Designing a minibinder against a bacterial pyridoxamine 5'-phosphate oxidase N-terminal domain-containing protein

Target sequence: MATSLTPEEVREFLRTQRTLILSTLKRDGAPVSHALWFTYLDDAVYFDTQMRSFKARNIQRDPRVCCLVEAGETYFELRGVMIQGRCVPVEDPEEMQRVEAAAAEKNARIGSGLEGLPGWFGDSRRGRRSRGDRALLKVPLEKVTSWNFGQAREHYAKREGER

Starting binder sequence: MTVVSDKPLKSPIKKVIAKITKDGKYANIYFYDEEGDELHVVLSLEGVDEEDILPNIFVAIRHVAAANGVRSKGVELELRKE

The two are predicted to dock like this:
């Protein structure tokens, strides 16, 4: 049964989620995946990273990535967006500033994810940011696939009633 | 992620202690629910950049909560190095 998010629902979903599973390609071409926190703005997902990180080195070698954002704890709550595209650096300072503002707005709305953590953890992150070896990367929404199991509820209710 | 204990959680998760191994390759994560049950999992951090450790721990917390049918919102997280 076709159960996907509308374009507006994709945008709202990406604006409200914090965690993205990023898949990149290793030197031997094998995929690796892990979670990171991201910001959505203007039909792209963004994340900040150290330039020498594993993910940044993989992307510099081969910019093809897959981004997966999903949510839900029960069947009819399951939703997701998959983005296949190229991950590229952001070079425009005004774009960087808009992304920072969008991230701050999201943190004010849904929390930063760091609530209750020890202070030494926050201090470490601030120090890294000030060293100037970080990059902001983006993946434009080129090829988007989505699912919305909430819309499937009507389908299953129909089948049950037709017994 | 590998579950070391087979005792399920039965109530909302109250506290999580994540202990990162000295080599940084694994997190031993201990879950404590409101009723006093505890669960231990091992999360591989191989290939995970240090800056991403926290997002990956939160994903593990959500998955453990979902697998046990319990809530994880408002969990007290303690992060340690071993």
């Amino acid at each position: 049964m076709a159960t996907s998010l509308t374009p507006e629902e994709v945008r709202e979903f990406l604006r409200t989620q914090r965690t993205l599973i990023l898949s990149t390609l290793k030197r031997d071409g094998a995929p690796v995946s892990h979670a990171l926190w991201f910001t959505y703005l203007d039909d792209a997902v963004y994340f900040d990273t150290q330039m020498r990180s594993f993910k940044a080195r993989n992307i510099q070698r081969d910019p093809r990535v897959c981004c997966l954002v999903e949510a839900g704890e029960t069947y009819f709550e399951l939703r997701g967006v998959m983005i296949q595209g190229r991950c590229v650096p952001v070079e425009d300072p005004e774009e960087m500033q808009r992304v920072e503002a969008a991230a701050a707005e999201k943190n004010a709305r849904i929390g930063s994810g760091l609530e209750g953590l020890p202070g030494w953890f926050g201090d470490s992150r601030r120090g890294r940011r000030s060293r100037g070896d970080r990059a902001l990367l983006k993946v434009p929404l080129e090829k988007v696939t989505s699912w919305n199991f909430g819309q499937a509820r009507e389908h299953y209710a129909k089948r049950e009633g037709e017994r | 992620m590998t579950v070391v204990s087979d005792k399920p959680l039965k109530s909302p998760i109250k506290k999580v202690i994540a202990k990162i191994t000295k080599d940084g390759k694994y997190a031993n994560i201990y879950f404590y629910d409101e009723e006093g049950d505890e669960l231990h999992v091992v999360l591989s951090l191989e290939g995970v950049d240090e800056e991403d450790i926290l997002p990956n721990i939160f994903v593990a917390i959500r998955h453990v909560a979902a697998a046990n049918g319990v809530r994880s919102k408002g969990v007290e997280l303690e992060l340690r190095k071993e």

Every structure and binding outcome here is a computer prediction rather than a measurement.

1. Problem: How does the binder fare with F58Y+K73S, in its first helix and a loop? Solution: It ranks about the same, so the starting design remains the running best. Either ring at position 58 rests against target Trp37, suggesting that the added hydroxyl matters little. Position 73 has no lasting contact before or after.

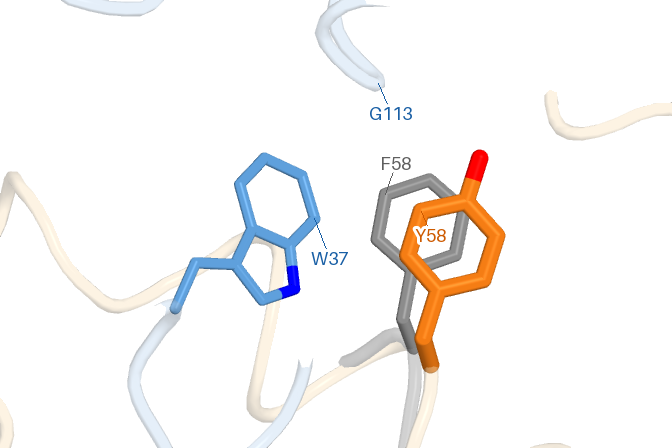
F58Y with target Trp37 and Gly113, showing the old side chain in gray, the new in orange and target residues in blue. Throughout, dashed lines are the polar contacts of just the one model drawn; the text follows the consensus of the predictions, so the two can differ.

2. Problem: What happens when D52S removes a charge from that helix? Solution: The mutant ranks far worse and is dropped. Binder Asp52 forms a salt bridge with target Lys55, which neutral serine cannot do. The mutant has no reliable docked structure, so the importance of that pairing is an inference.

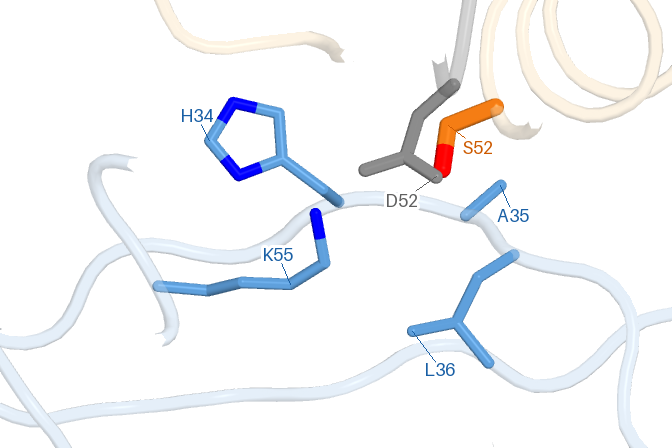
D52S beside target His34, Ala35, Leu36 and Lys55.

3. Problem: What about D49L+A66I, putting larger hydrophobic groups in a loop and the helix? Solution: This mutant is predicted to bind better and becomes the running best. Binder Leu49 touches target Gln50 and Ser53, giving up aspartate's salt bridge to Lys55 and hydrogen bonds to the target backbone. Binder Glu51 also loses hydrogen bonds, but Ile66 now reaches target Glu73. New packing may outweigh the polar losses, though neither swap is tested alone.

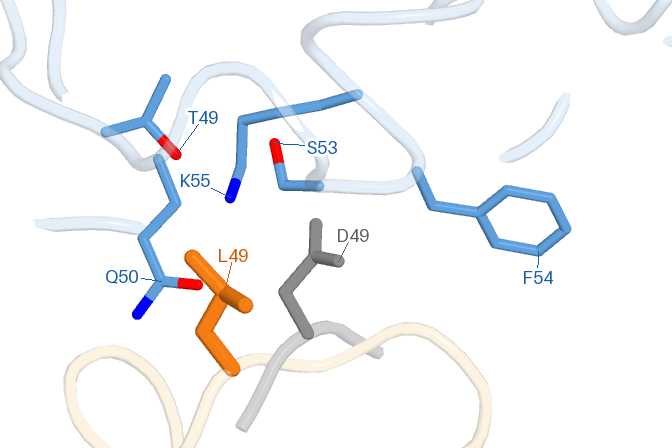
D49L among target Gln50, Ser53, Phe54 and Lys55.

4. Problem: How does the helix respond to P55V+R62Y? Solution: Predicted binding is far worse, and neither swap is kept. In the running best, Pro55 nestles against target Ala35, Leu36 and Trp37, while Arg62 pairs with target Glu70. Altered shape or lost charge could be responsible, but the mutant cannot be placed with confidence.

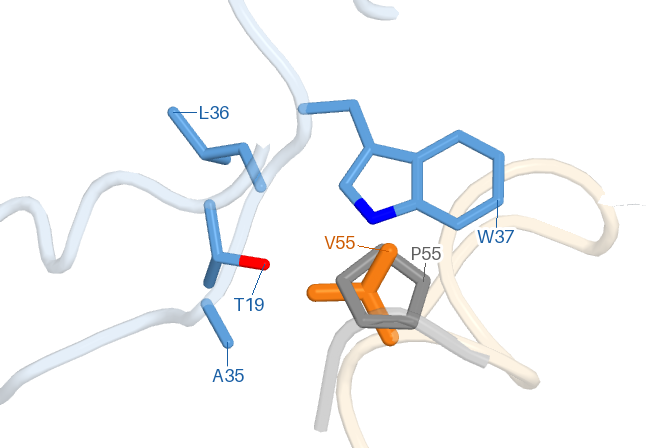
P55V with target Thr19, Ala35, Leu36 and Trp37.

5. Problem: What does G47D do by giving a loop glycine a side chain? Solution: The ranking is essentially unchanged, and glycine stays. Binder Gly47 only grazes target His34 and Phe54, whereas Asp47 lies against Phe54. A charged group probably gains little from a nonpolar ring.

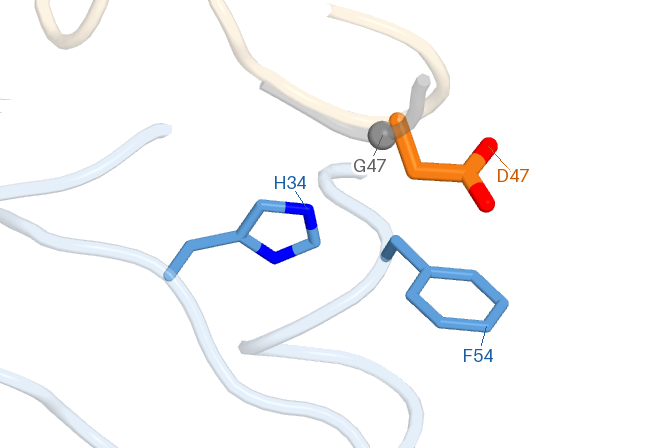
G47D near target His34 and Phe54.

6. Problem: Where does the helix pair E51H+R62K land? Solution: It ranks far worse and is discarded. Histidine cannot reproduce binder Glu51's salt bridge to target Arg134. Lysine keeps the charge of binder Arg62 but lacks its broad guanidinium group, which may help engage both target Glu70 and the Gly72 backbone. With no dependable model of the complex, either explanation is tentative.

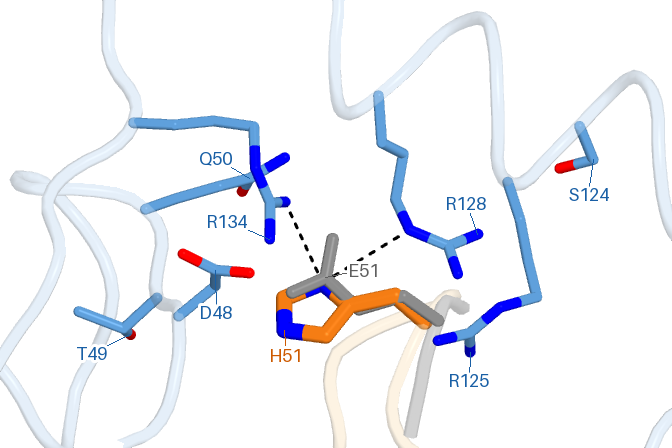
E51H with target Thr49, Gln50, Arg125 and Arg134.

7. Problem: What if A65F+I66A shifts bulk between neighboring helix positions? Solution: The mutant is predicted to bind far worse, so the running best stands. Binder Ala65 only brushes target Glu73, while Ile66 packs against it. Phenylalanine may crowd this spot, or alanine may leave a gap, but no trustworthy bound arrangement emerges to settle it.

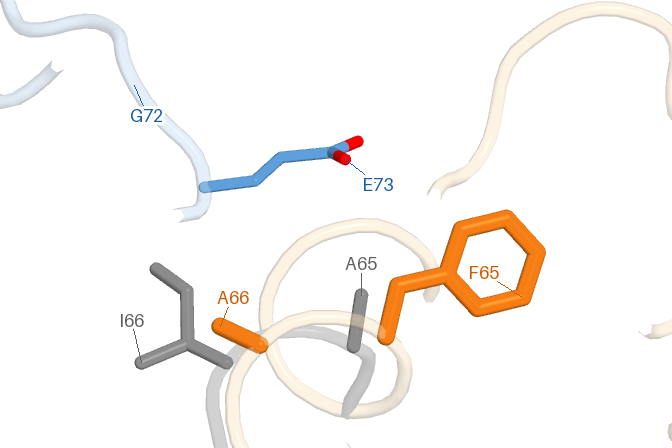
A65F+I66A beside target Gly72 and Glu73.

8. Problem: What follows from the loop swap R71P? Solution: It ranks far worse and is set aside. Binder Arg71 forms salt bridges with target Glu73 and Glu77, whereas proline scarcely reaches Glu73. This acidic patch appears to need a positive partner, though proline could also strain the loop.

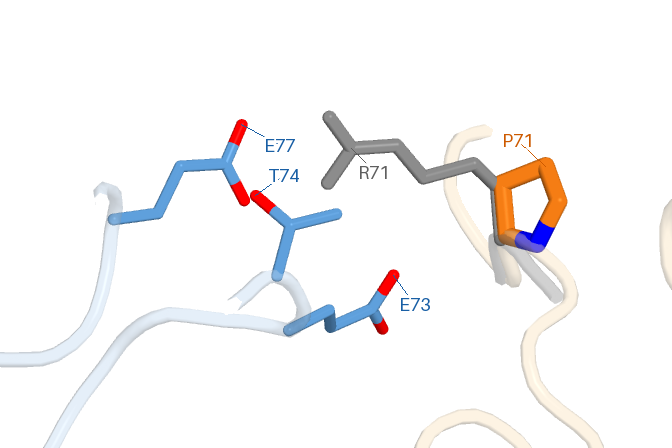
R71P with target Glu73, Thr74 and Glu77.

9. Problem: How do two strand swaps, E46D+L79Y, compare? Solution: They rank worse and are not kept. Binder residue 46 retains its backbone hydrogen bond to target His34, and Tyr79, like leucine, meets target Trp120 and Phe121. Binder Lys81 loses touch with Trp120, but otherwise the contacts explain little.

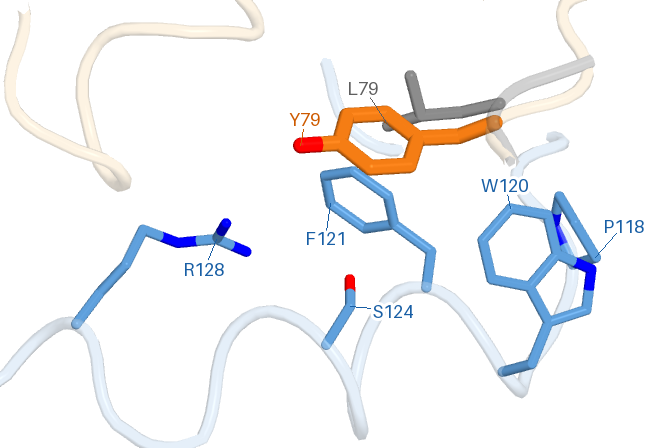
L79Y near target Pro118, Trp120 and Phe121.

10. Problem: What does R71Y bring by placing a ring in the loop? Solution: Predicted binding is far worse, so arginine stays. Binder Tyr71 leans on target Thr74 but makes neither salt bridge. Since tyrosine lacks proline's backbone restriction, lost charge is the simplest explanation for both results.

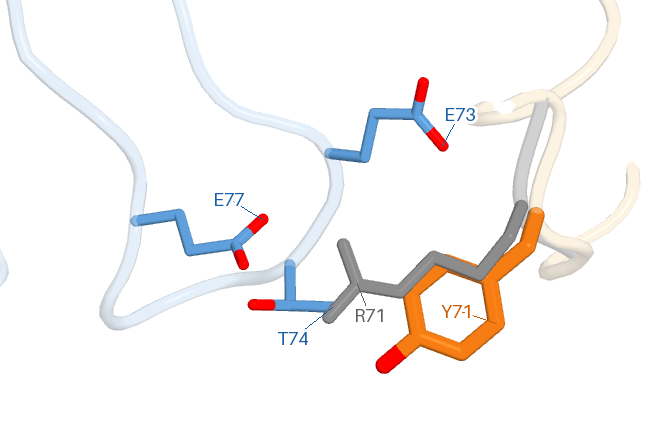
R71Y beside target Glu73, Thr74 and Glu77.

11. Problem: What about two tyrosines on one strand, L77Y+L79Y? Solution: The mutant ranks far worse, and both leucines remain. Binder Leu77 sits against target Leu117, which Tyr77 hardly touches, while position 79 keeps target Trp120 and Phe121. Leucine may fit this hydrophobic surface more neatly, though neither tyrosine is tested alone.

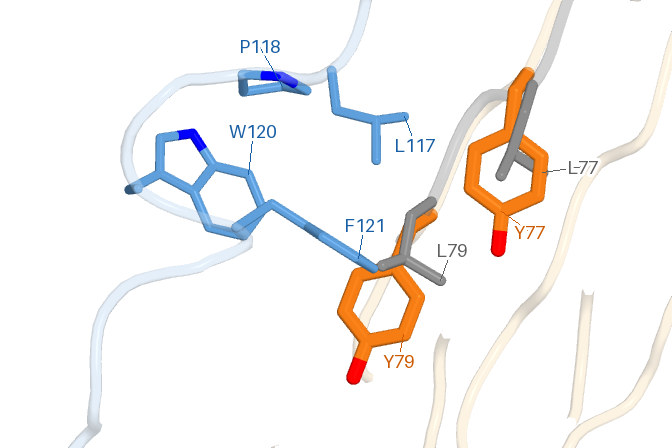
L77Y+L79Y with target Leu117, Pro118, Trp120 and Phe121.

12. Problem: What happens when L54V shortens a helix side chain? Solution: This mutant ranks better and takes over as the running best. Binder Val54 keeps leucine's target partners, Trp37, Leu117 and Phe121. Binder Glu50, Glu51 and Val59 gain contacts with target Trp120, Ser124 and Ile21, respectively, while binder Phe58 leaves Trp37. The smaller residue may let the helix settle more comfortably.

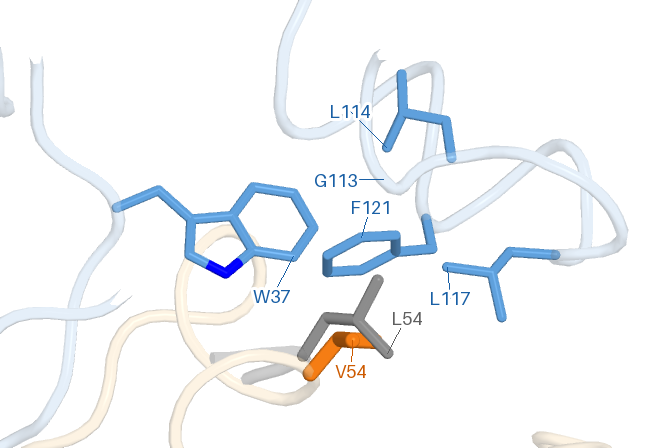
L54V among target Trp37, Leu117 and Phe121.

13. Problem: What if A65K+R71N moves a positive charge from loop to helix? Solution: It is predicted to bind far worse and is dropped. Binder Lys65 gains a salt bridge to target Glu73, but Asn71 loses arginine's bridge to target Glu77, and binder Ser72 loses its backbone hydrogen bond to Glu73. The placement of the charge seems to matter.

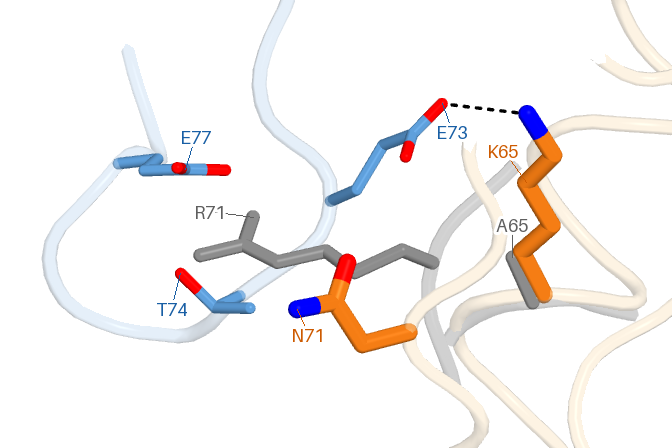
A65K+R71N near target Glu73, Thr74 and Glu77.

14. Problem: How does E50Y+R71Y fare, with a ring in both helix and loop? Solution: It ranks far worse, leaving the running best in place. Binder Glu50 touches target Trp120 and Ser124, whereas Tyr50 spreads over target Phe121, Ser124, Arg125 and Arg128. Binder Tyr71 again trades charge pairing for target Thr74. R71Y alone ranks far worse, so it could mask whatever Tyr50 does.

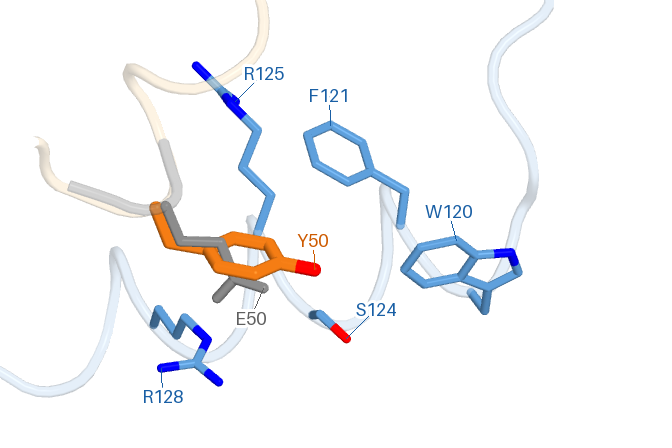
E50Y with target Trp120, Phe121, Ser124, Arg125 and Arg128.

15. Problem: What comes of G47Y+L49D, adding a ring to one loop and restoring its aspartate? Solution: The mutant is predicted to bind better and becomes the running best. Binder Tyr47 covers target Lys26, Val32 and Phe54, offering surface that glycine lacks. Binder Asp49 regains its salt bridge to target Lys55 and its hydrogen bond to the Phe54 backbone, and binder Glu51 again bonds to target Thr49 and Gln50. Some contacts with target His34 disappear. Either swap, or both, could supply the gain.

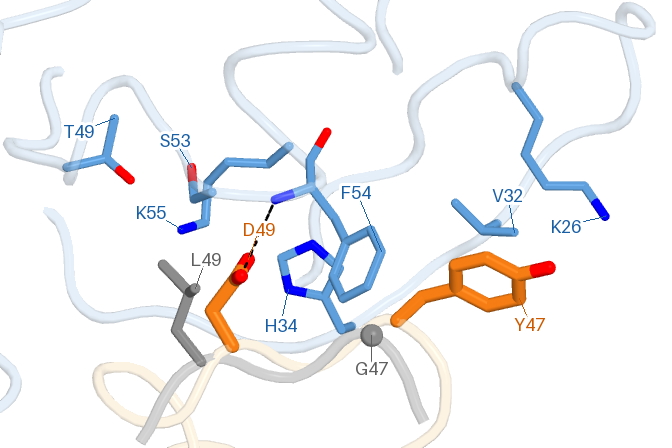
G47Y+L49D among target Lys26, Val32, Ser53, Phe54 and Lys55.

16. Problem: What is the effect of E51R+K81Q, reversing a helix charge and removing a strand charge? Solution: The pair ranks worse and is not carried forward. Binder Glu51 bridges to target Lys55 and Arg134. Arg51 pairs with target Asp48 instead but lies near target Arg125 and Arg134, which probably repel it. Binder Gln81 keeps lysine's contact with target Trp120.

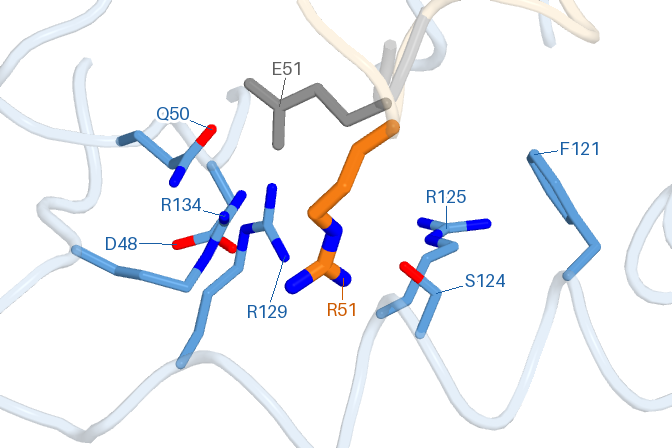
E51R beside target Asp48, Arg125 and Arg134.

17. Problem: How does D49E+L77S do, lengthening the loop acid and shrinking a strand residue? Solution: Predicted binding is worse, so the running best holds. Binder Glu49 keeps the hydrogen bond to target Phe54 but loses the Lys55 salt bridge, perhaps because it is too long. Binder Ser77 gives up a faint contact with target Leu117, and the two effects cannot be separated.

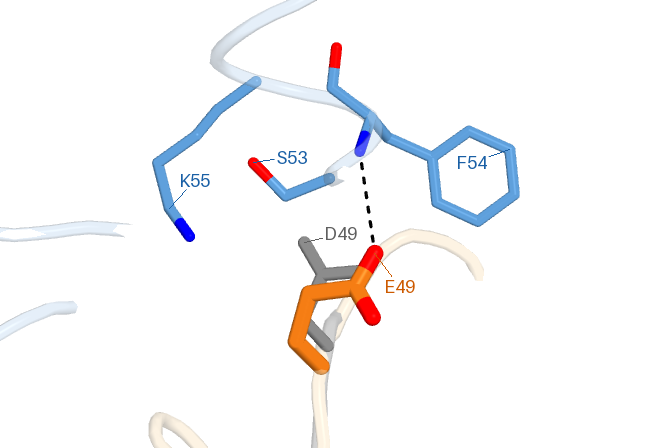
D49E with target Ser53, Phe54 and Lys55.

The overall best is mutant 15, which carries G47Y+L54V+A66I, with position 49 back to aspartate. It ranks far better than the start, and its interface is predicted with confidence.

Final binder sequence: MTVVSDKPLKSPIKKVIAKITKDGKYANIYFYDEEGDELHVVLSLEYVDEEDIVPNIFVAIRHVAIANGVRSKGVELELRKE

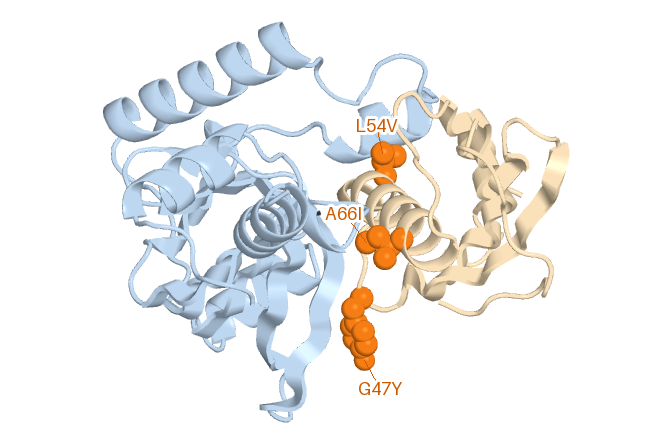
The final complex, with the target pale blue, the binder pale orange and side chains that differ from the start as orange spheres.

The predictions favor a binder that matches two oppositely charged patches. Acidic Asp49, Glu51 and Asp52 face target Lys55, with Glu51 also reaching target Arg134. Binder Arg62 and Arg71 answer target Glu70, Glu73 and Glu77. Single swaps support Asp52 and Arg71 most directly, while position 49 also accommodates leucine.

For packing, the predictions favor compact Val54 and Pro55 around target Trp37, and Leu79 against target Trp120 and Phe121. An aromatic residue at binder position 47 and isoleucine at 66 extend the interface, though each arrives with another swap. They argue against removing the charge at 52 or 71 and, less directly, against a positive residue at 51 or tyrosines at 77 and 79.